Substitutions in a minibinder directed at a Nitrospira glutathione S-transferase

A phenylalanine on one helix of the target, a glutathione S-transferase from Nitrospira, met both helices of the 64-residue starting minibinder. The second binder helix lay across a surface of aromatic, aliphatic and charged side chains, while the first binder strand paired with a strand near the target's amino terminus. All complexes were modelled, and the binding outcomes were predicted from them, not measured.

Target sequence: MPYLVDGNRGICDVTDFGQEVAHYVDRRDRLNLFPKGFDGLQLILSRYVENDLESVGFKVNDTYVIPTRPLIERTMLIRHKERKFGRGCVQEWTSHRRYLRAQFAELLKPIDDMLAASPFLLTDRSLFVDYNLYGVLGNYLFNGKIKLPNLKRLRRWHQAMNTKQ

Starting binder sequence: MEYVLKMRVDNGSEIEVDLEEEDEEAVLEAAAAAMPPLSSASDFEQFRFFLKLAPMLRAILRRR

Predicted complex (target, then binder):
């Protein structure tokens, strides 16, 4: 598992969402990423981002990452995915990348709509869920072959997240 | 204080990213070049989690 190092202390996140390490940094540096009154909204949105959005995003990314690996690793990774998603799934995803990217964009449309009401997902400043989405998008964009969907408010938000706020 | 994100793979090697390095492109290039030999599906899934956490934590730390 990935772990955060702060001096001689290691912080391991036991969840897929990165909340434990985010809480650690938030407490240490007093960033107020988890303000009172937003816990339920952040939980709901984080589940949408980590489950609904990521479930489409990983398929696209897999089609770019798996072919970069040596043949032995590719075979192992393809079999791993087939045990979960069915025989031929990686080839199917590869053949339908355009469709999967469109699905990903559709899932981001409600998020783009939220950004009409505020410059960040929930308020006028970034909270944990903004960083949660930013990380999921970072993983989606990692290979350099994929661009953000053409959603103007989302792209503006992403540019803001690339810089100090 | 200096934050580092680390990951150990099944063959015992370790990758790391200096979360406070200001050159974002250098960090991404180093992480891509450091993609470990993947002896297991678990290593692959952990590396994907690493690629999500790194940009998240770097962005959080920029707020300081």
């Amino acid at each position: 598992m990935p772990y955060l190092v702060d001096g001689n202390r290691g912080i391991c996140d036991v969840t897929d969402f990165g909340q434990e390490v985010a809480h650690y940094v938030d407490r240490r540096d007093r960033l107020n990423l988890f303000p009172k009154g937003f816990d339920g909204l952040q939980l709901i949105l984080s589940r949408y981002v980590e489950n609904d959005l990521e479930s489409v995003g990983f398929k696209v990314n897999d089609t770019y990452v798996i072919p970069t690996r040596p043949l032995i690793e590719r075979t192992m990774l393809i079999r791993h995915k087939e045990r979960k998603f069915g025989r031929g799934c990686v080839q199917e995803w590869t053949s339908h990348r355009r469709y999967l990217r469109a699905q990903f964009a559709e899932l981001l449309k409600p998020i783009d709509d939220m950004l009409a009401a505020s410059p960040f997902l929930l308020t006028d400043r970034s909270l944990f869920v903004d960083y949660n989405l930013y990380g999921v998008l970072g993983n989606y964009l990692f290979n350099g072959k994929i661009k953000l969907p053409n959603l103007k408010r989302l792209r503006r938000w992403h540019q803001a997240m690339n810089t100090k706020q | 204080m200096e934050y580092v994100l680390k990951m150990r793979v099944d063959n015992g090697s370790e990758i790391e990213v200096d979360l406070e390095e200001e050159d974002e492109e250098a960090v991404l290039e180093a992480a891509a070049a450091a993609m470990p030999p993947l002896s297991s599906a678990s290593d692959f899934e952990q590396f994907r989690f690493f690629l999500k956490l790194a940009p998240m934590l770097r962005a959080i730390l920029r707020r300081r």

Each candidate was made from, and compared with, the best design so far, termed the parent. Substitutions always refer to the binder.

(1) Introducing M35→E into the first helix left the predicted affinity about the same. The methionine had rested against target V65 and R69, whereas the glutamate only grazed R69. Although their charges were complementary, no salt bridge formed, and the starting design remained the parent.

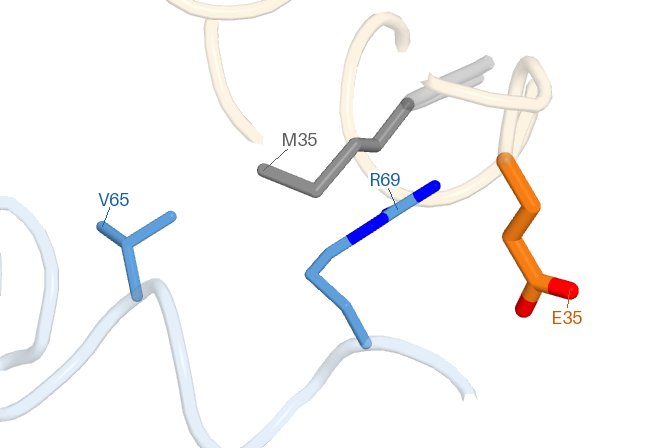
M35→E beside target V65 and R69, with the old side chain in gray, the new one in orange and target residues in blue. Each close-up shows one of several predicted models, with close polar atoms joined by dashes; the discussion ignores those that don't recur across predictions.

(2) Relative to the parent, F49→H with K52→N, both in the second helix, gave an equivalent predicted binder and was not retained. The histidine lost the phenylalanine's contact with target M1 but hydrogen-bonded to target D13 and the D16 backbone. The asparagine gave up the lysine's salt bridge to target E50 and bond to the D16 backbone, bonding instead to target N139. The new polar contacts may have offset those lost.

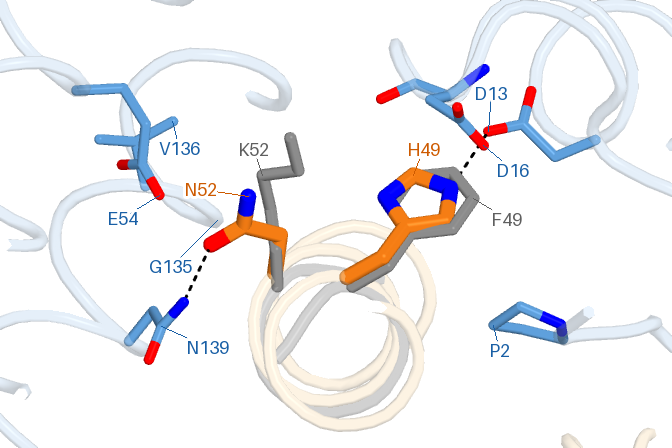
F49→H and K52→N among target P2, D13, D16, V136 and N139.

(3) Q46→F, in the second helix, was predicted to be neutral for binding. The glutamine's hydrogen bond to the backbone of target M1 gave way to ring packing against target M1 and P2. The exchange appeared roughly even, and the parent stood.

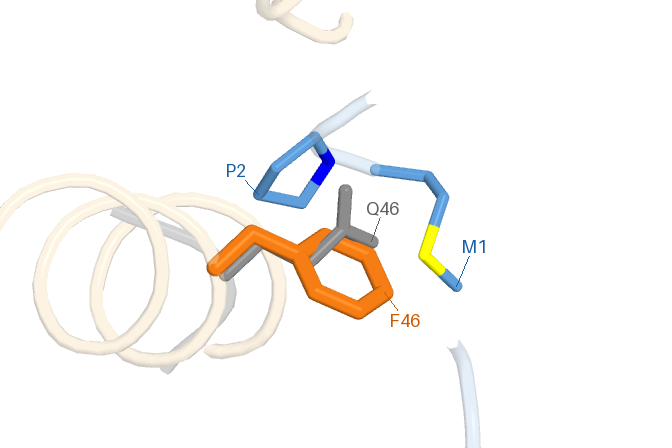
Q46→F beside target M1 and P2.

(4) Introducing P36→E at the end of the first helix raised the predicted affinity, and this candidate became the parent. The glutamate itself scarcely reached target R69, whose hydrogen bond moved from the backbone of binder residue 36 to that of M35. Binder A31 and M35 gained packing against target F142, while binder L38 lost its hold on target E73. Removing the rigid proline may have let the helix settle against the aromatic ring.

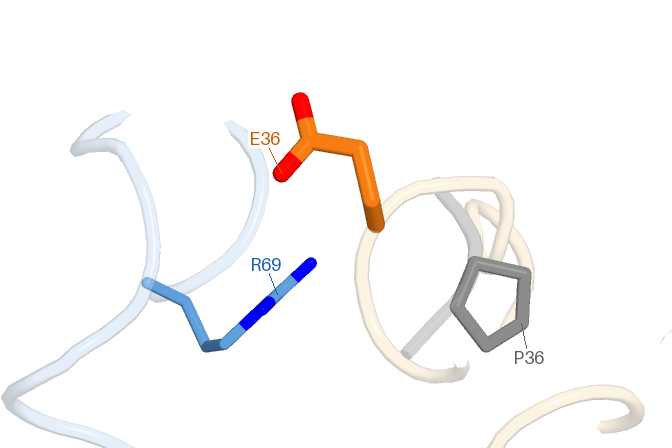
P36→E beside target R69.

(5) S40→D with L53→K made a far poorer predicted binder, which was discarded. Loop position 40 stayed at the fringe of target M76. In the second helix, the leucine had lain loosely near target P2, G18 and V21, whereas the lysine engaged target F17 and G18 and formed a salt bridge with E50. The cost of stripping water from a charge in largely nonpolar surroundings may have outweighed these contacts, although neither substitution was tested alone.

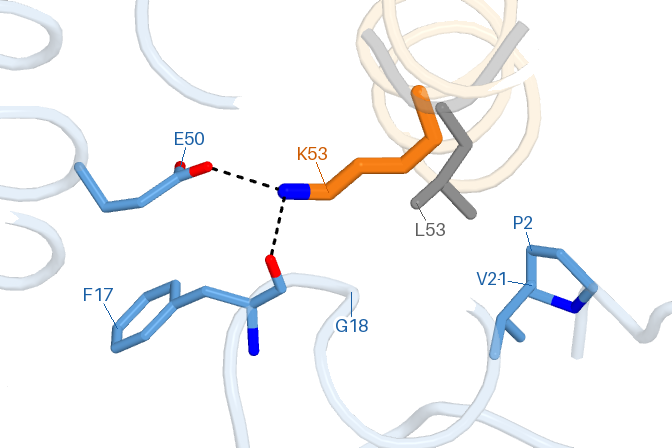
L53→K among target P2, F17, G18, V21 and E50.

(6) L57→F, in the second helix, was computed to have little effect on binding and was not kept. The leucine had contacted target V21, and the larger ring reached G18 and A22 as well. There was apparently room for it, but wider contact, accompanied by gains and losses elsewhere, brought no net advantage.

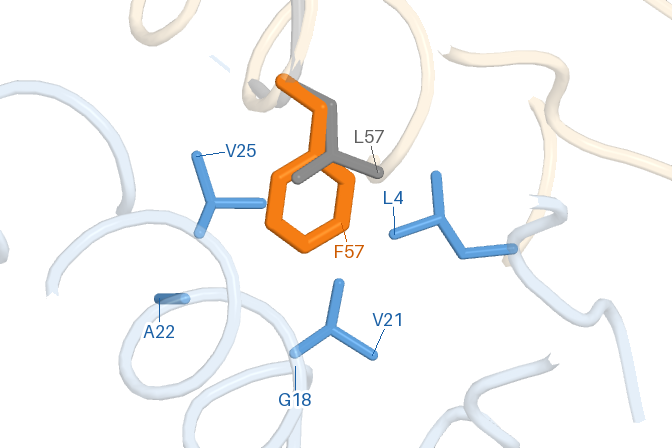
L57→F among target L4, G18, V21, A22 and V25.

(7) Introducing R8→K and A59→F lowered the predicted affinity sharply, and both were dropped. On the first strand, the lysine lost most of the arginine's contact with target Y3. In the second helix, the phenylalanine kept the alanine's partners, target Y131 and Y134, and added N162, but binder I60 parted from target V25. A bulky ring may have displaced a closely seated helix, though the strand substitution could also have contributed.

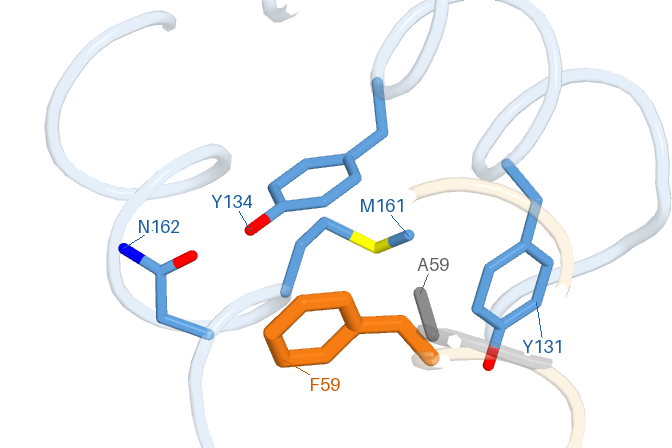
A59→F among target Y131, Y134, M161 and N162.

(8) Relative to the parent, L5→V with A32→M produced a much weaker predicted binder and was rejected. On the first strand, the shorter valine largely lost the leucine's packing against target Y3. In the first helix, the methionine reached target F142, which the alanine had only skimmed, while binder A31 lost that contact. Either looser strand packing or crowding at the ring could have been responsible.

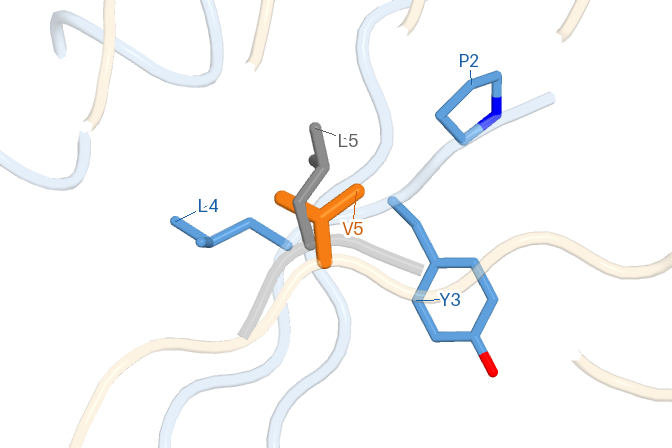
L5→V beside target P2, Y3 and L4.

(9) R48→D with P55→E, both in the second helix, was expected to be neutral for binding, leaving the parent in place. The aspartate lost the arginine's packing against target F58 and replaced its salt bridge to target D62 with a like-charge approach. The glutamate kept the proline's contacts with target Y134 and G138, though not G135. Relief from a mid-helix proline, or a new salt bridge between binder E22 and target K164, may have compensated.

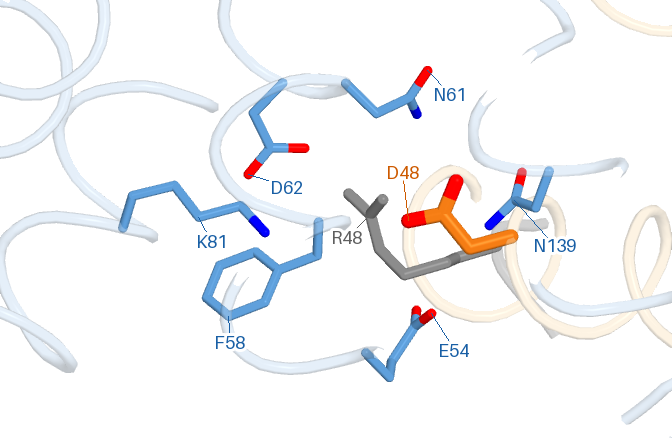
R48→D among target F58, N61, D62 and K81.

(10) Introducing V4→S into the first strand preserved the predicted affinity, and the parent was unchanged. Both residues paired with target V5 through backbone hydrogen bonding, which probably explained why the side chain mattered little.

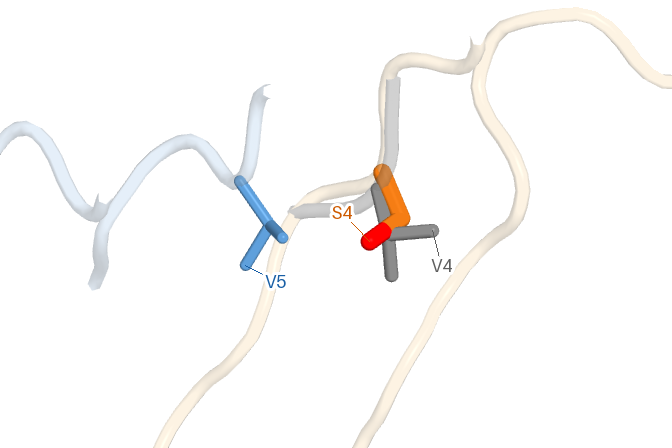
V4→S beside target V5.

(11) F49→L yielded a binder predicted to match the parent and was not adopted. The leucine maintained packing against target P2 but lost the ring's contact with target D13, suggesting that this position did not require an aromatic residue.

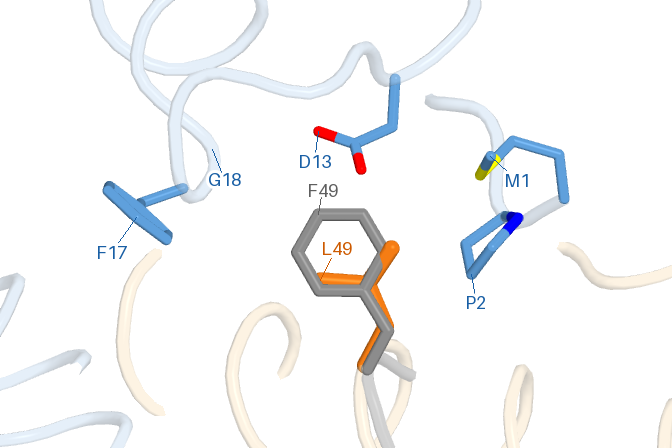
F49→L among target M1, P2, D13, F17 and G18.

(12) I60→L with R63→H, late in the second helix, was predicted neither to help nor to hinder binding, and was set aside. The leucine still met target L33 and Y131 but no longer V25. The histidine exchanged the arginine's hydrogen bonds to target L31 and S126 for others to Y131, Q165 and the backbones of M161 and T163. This end of the site seemed to accept alternative polar arrangements.

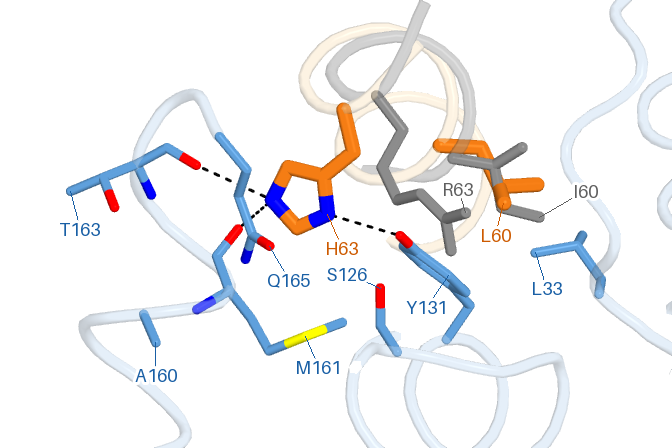
I60→L and R63→H among target L33, S126, Y131, M161, T163 and Q165.

(13) Introducing L53→S greatly reduced the predicted affinity, and the leucine was kept. The candidate could not be placed reliably on the target, so its contacts offered no explanation. Although the leucine had only brushed target P2, G18 and V21, this result and that of candidate 5 suggested a need for a nonpolar residue here, perhaps to support the binder's own fold.

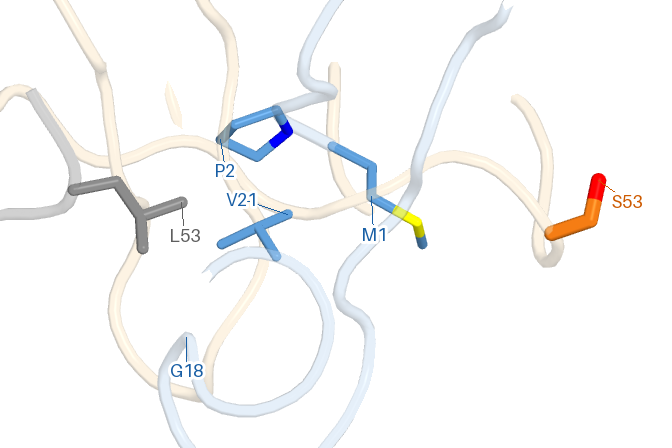
L53→S, with the candidate laid onto the parent's pose, near target M1, P2, G18 and V21.

(14) Relative to the parent, R63→K gave a comparable predicted binder and was not carried forward. The lysine lost the arginine's bonds to the target backbone, but kept a hydrogen bond to target S126 and extended its packing from L31 to L33 and Y131. Both side chains lay near the like-charged target R125, so the electrostatics probably changed little.

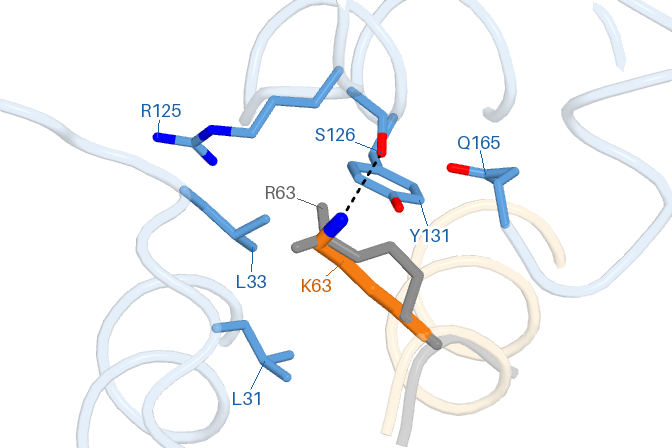
R63→K among target L31, L33, R125, S126 and Y131.

(15) M1→G with F49→I was predicted to benefit binding, and this candidate became the parent. Binder position 1 made no persistent target contact before or after. The isoleucine lay against target M1 and P2, where the phenylalanine had met P2 and D13. A branched aliphatic side chain may have suited this nonpolar terminus, but leucine had been neutral there, and the contacts did not reveal which substitution produced the gain.

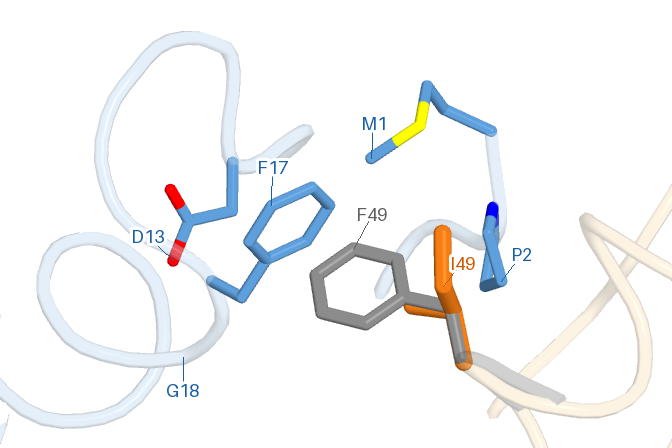
F49→I among target M1, P2, D13, F17 and G18.

(16) Introducing L28→Q and P55→K increased the predicted affinity, and both passed into the parent. In the first helix, the glutamine hydrogen-bonded to the backbone of target F142, where the leucine had made no lasting target contact. The lysine extended the proline's packing from target Y134 to G135 and G138, and restored a backbone amide hydrogen to the second helix. Either could have helped, and removing this proline had brought no net gain in candidate 9.

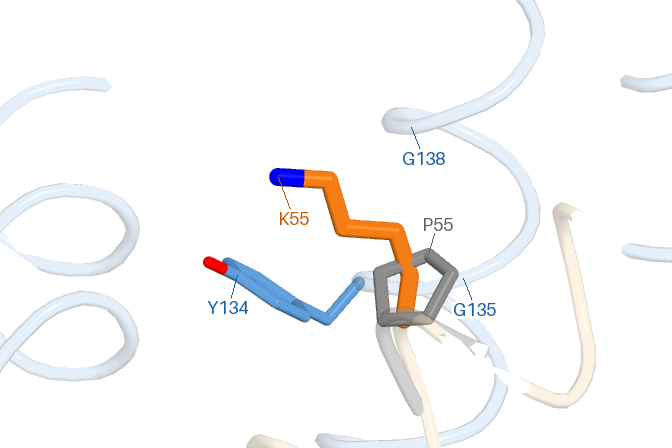
P55→K beside target Y134, G135 and G138.

(17) L57→K with R63→P made a far poorer predicted binder and was discarded. The lysine retained contact with target V21 and added a salt bridge to target D13. In this parent, the arginine had packed against target F120, Y131, M161 and Q165 and bonded to the A160 and T163 backbones, whereas the proline hardly reached Q165. Since histidine and lysine had been tolerated, the proline may have cost both reach and helical structure, though burying charge at position 57 was another possible cause.

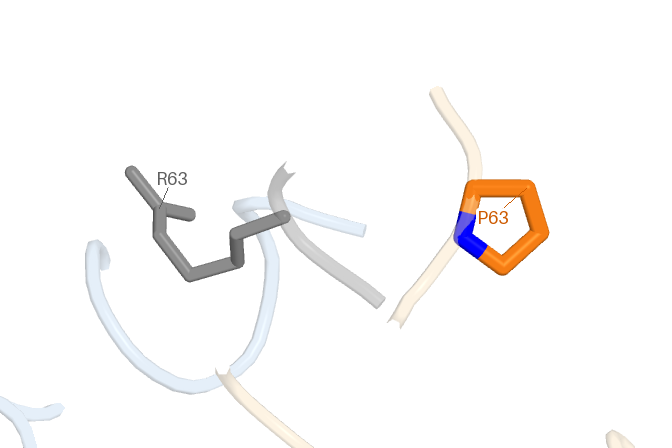
R63→P, with the parent laid onto the candidate's pose and no target residue near enough to be drawn.

(18) Q46→N was computed to be neutral for binding and was not retained. The shorter amide lost the hydrogen bond to the backbone of target M1 and made only marginal contact with M1 and P2. As in candidate 3, that bond appeared dispensable.

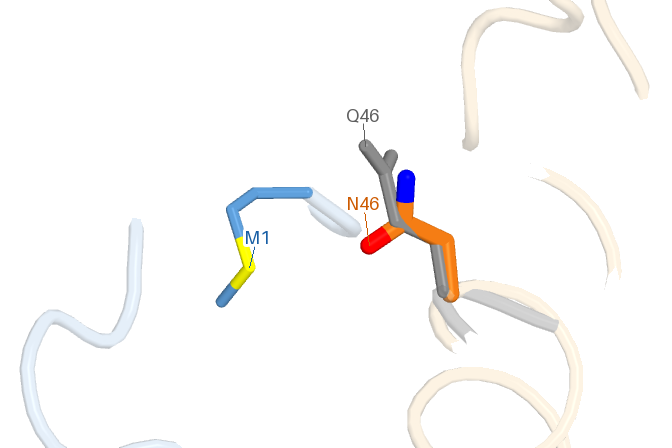
Q46→N beside target M1.

The best design was candidate 16, which carried M1→G, L28→Q, P36→E, F49→I and P55→K. It was predicted to bind far better than the starting design, and its interface was modelled with confidence.

Final binder sequence: GEYVLKMRVDNGSEIEVDLEEEDEEAVQEAAAAAMEPLSSASDFEQFRIFLKLAKMLRAILRRR

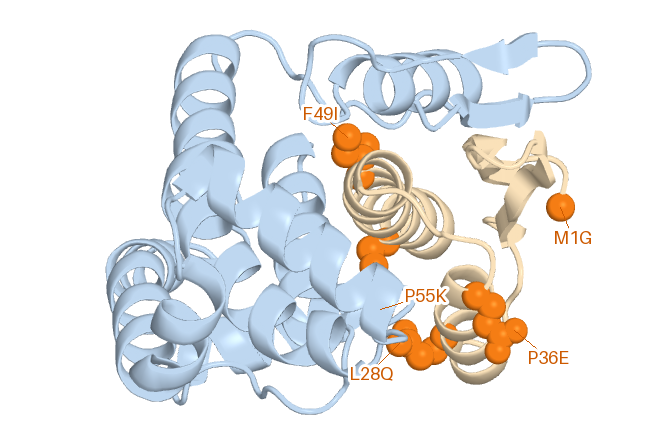
The final complex, with the target in pale blue, the binder in pale orange and side chains that differ from the start as orange spheres.

Overall, the predictions favored a binder that held the target through a strand and both helices. Binder positions 4 and 6 paired with the backbones of target V5 and Y3, with L5 packing alongside. Around target F142, the favored design placed nonpolar A31, M35, F47 and L51 and a hydrogen-bonding Q28, with glutamate replacing proline at 36. Its second helix presented aliphatic I49 to target P2, the long side chain of K55 to target Y134, and M56, a small A59 and I60 to target Y131. Binder E45, R48 and K52 supplied salt bridges, although the last two were replaceable within paired substitutions, and position 63 accepted arginine, lysine or histidine.

The predictions argued most directly for keeping leucine at binder position 53 over a polar residue, despite its slight contact with the target. Less certainly, because these substitutions came in pairs, they disfavored bulk at 32 or 59, shorter side chains at 5 or 8, charge at 57 and proline at 63.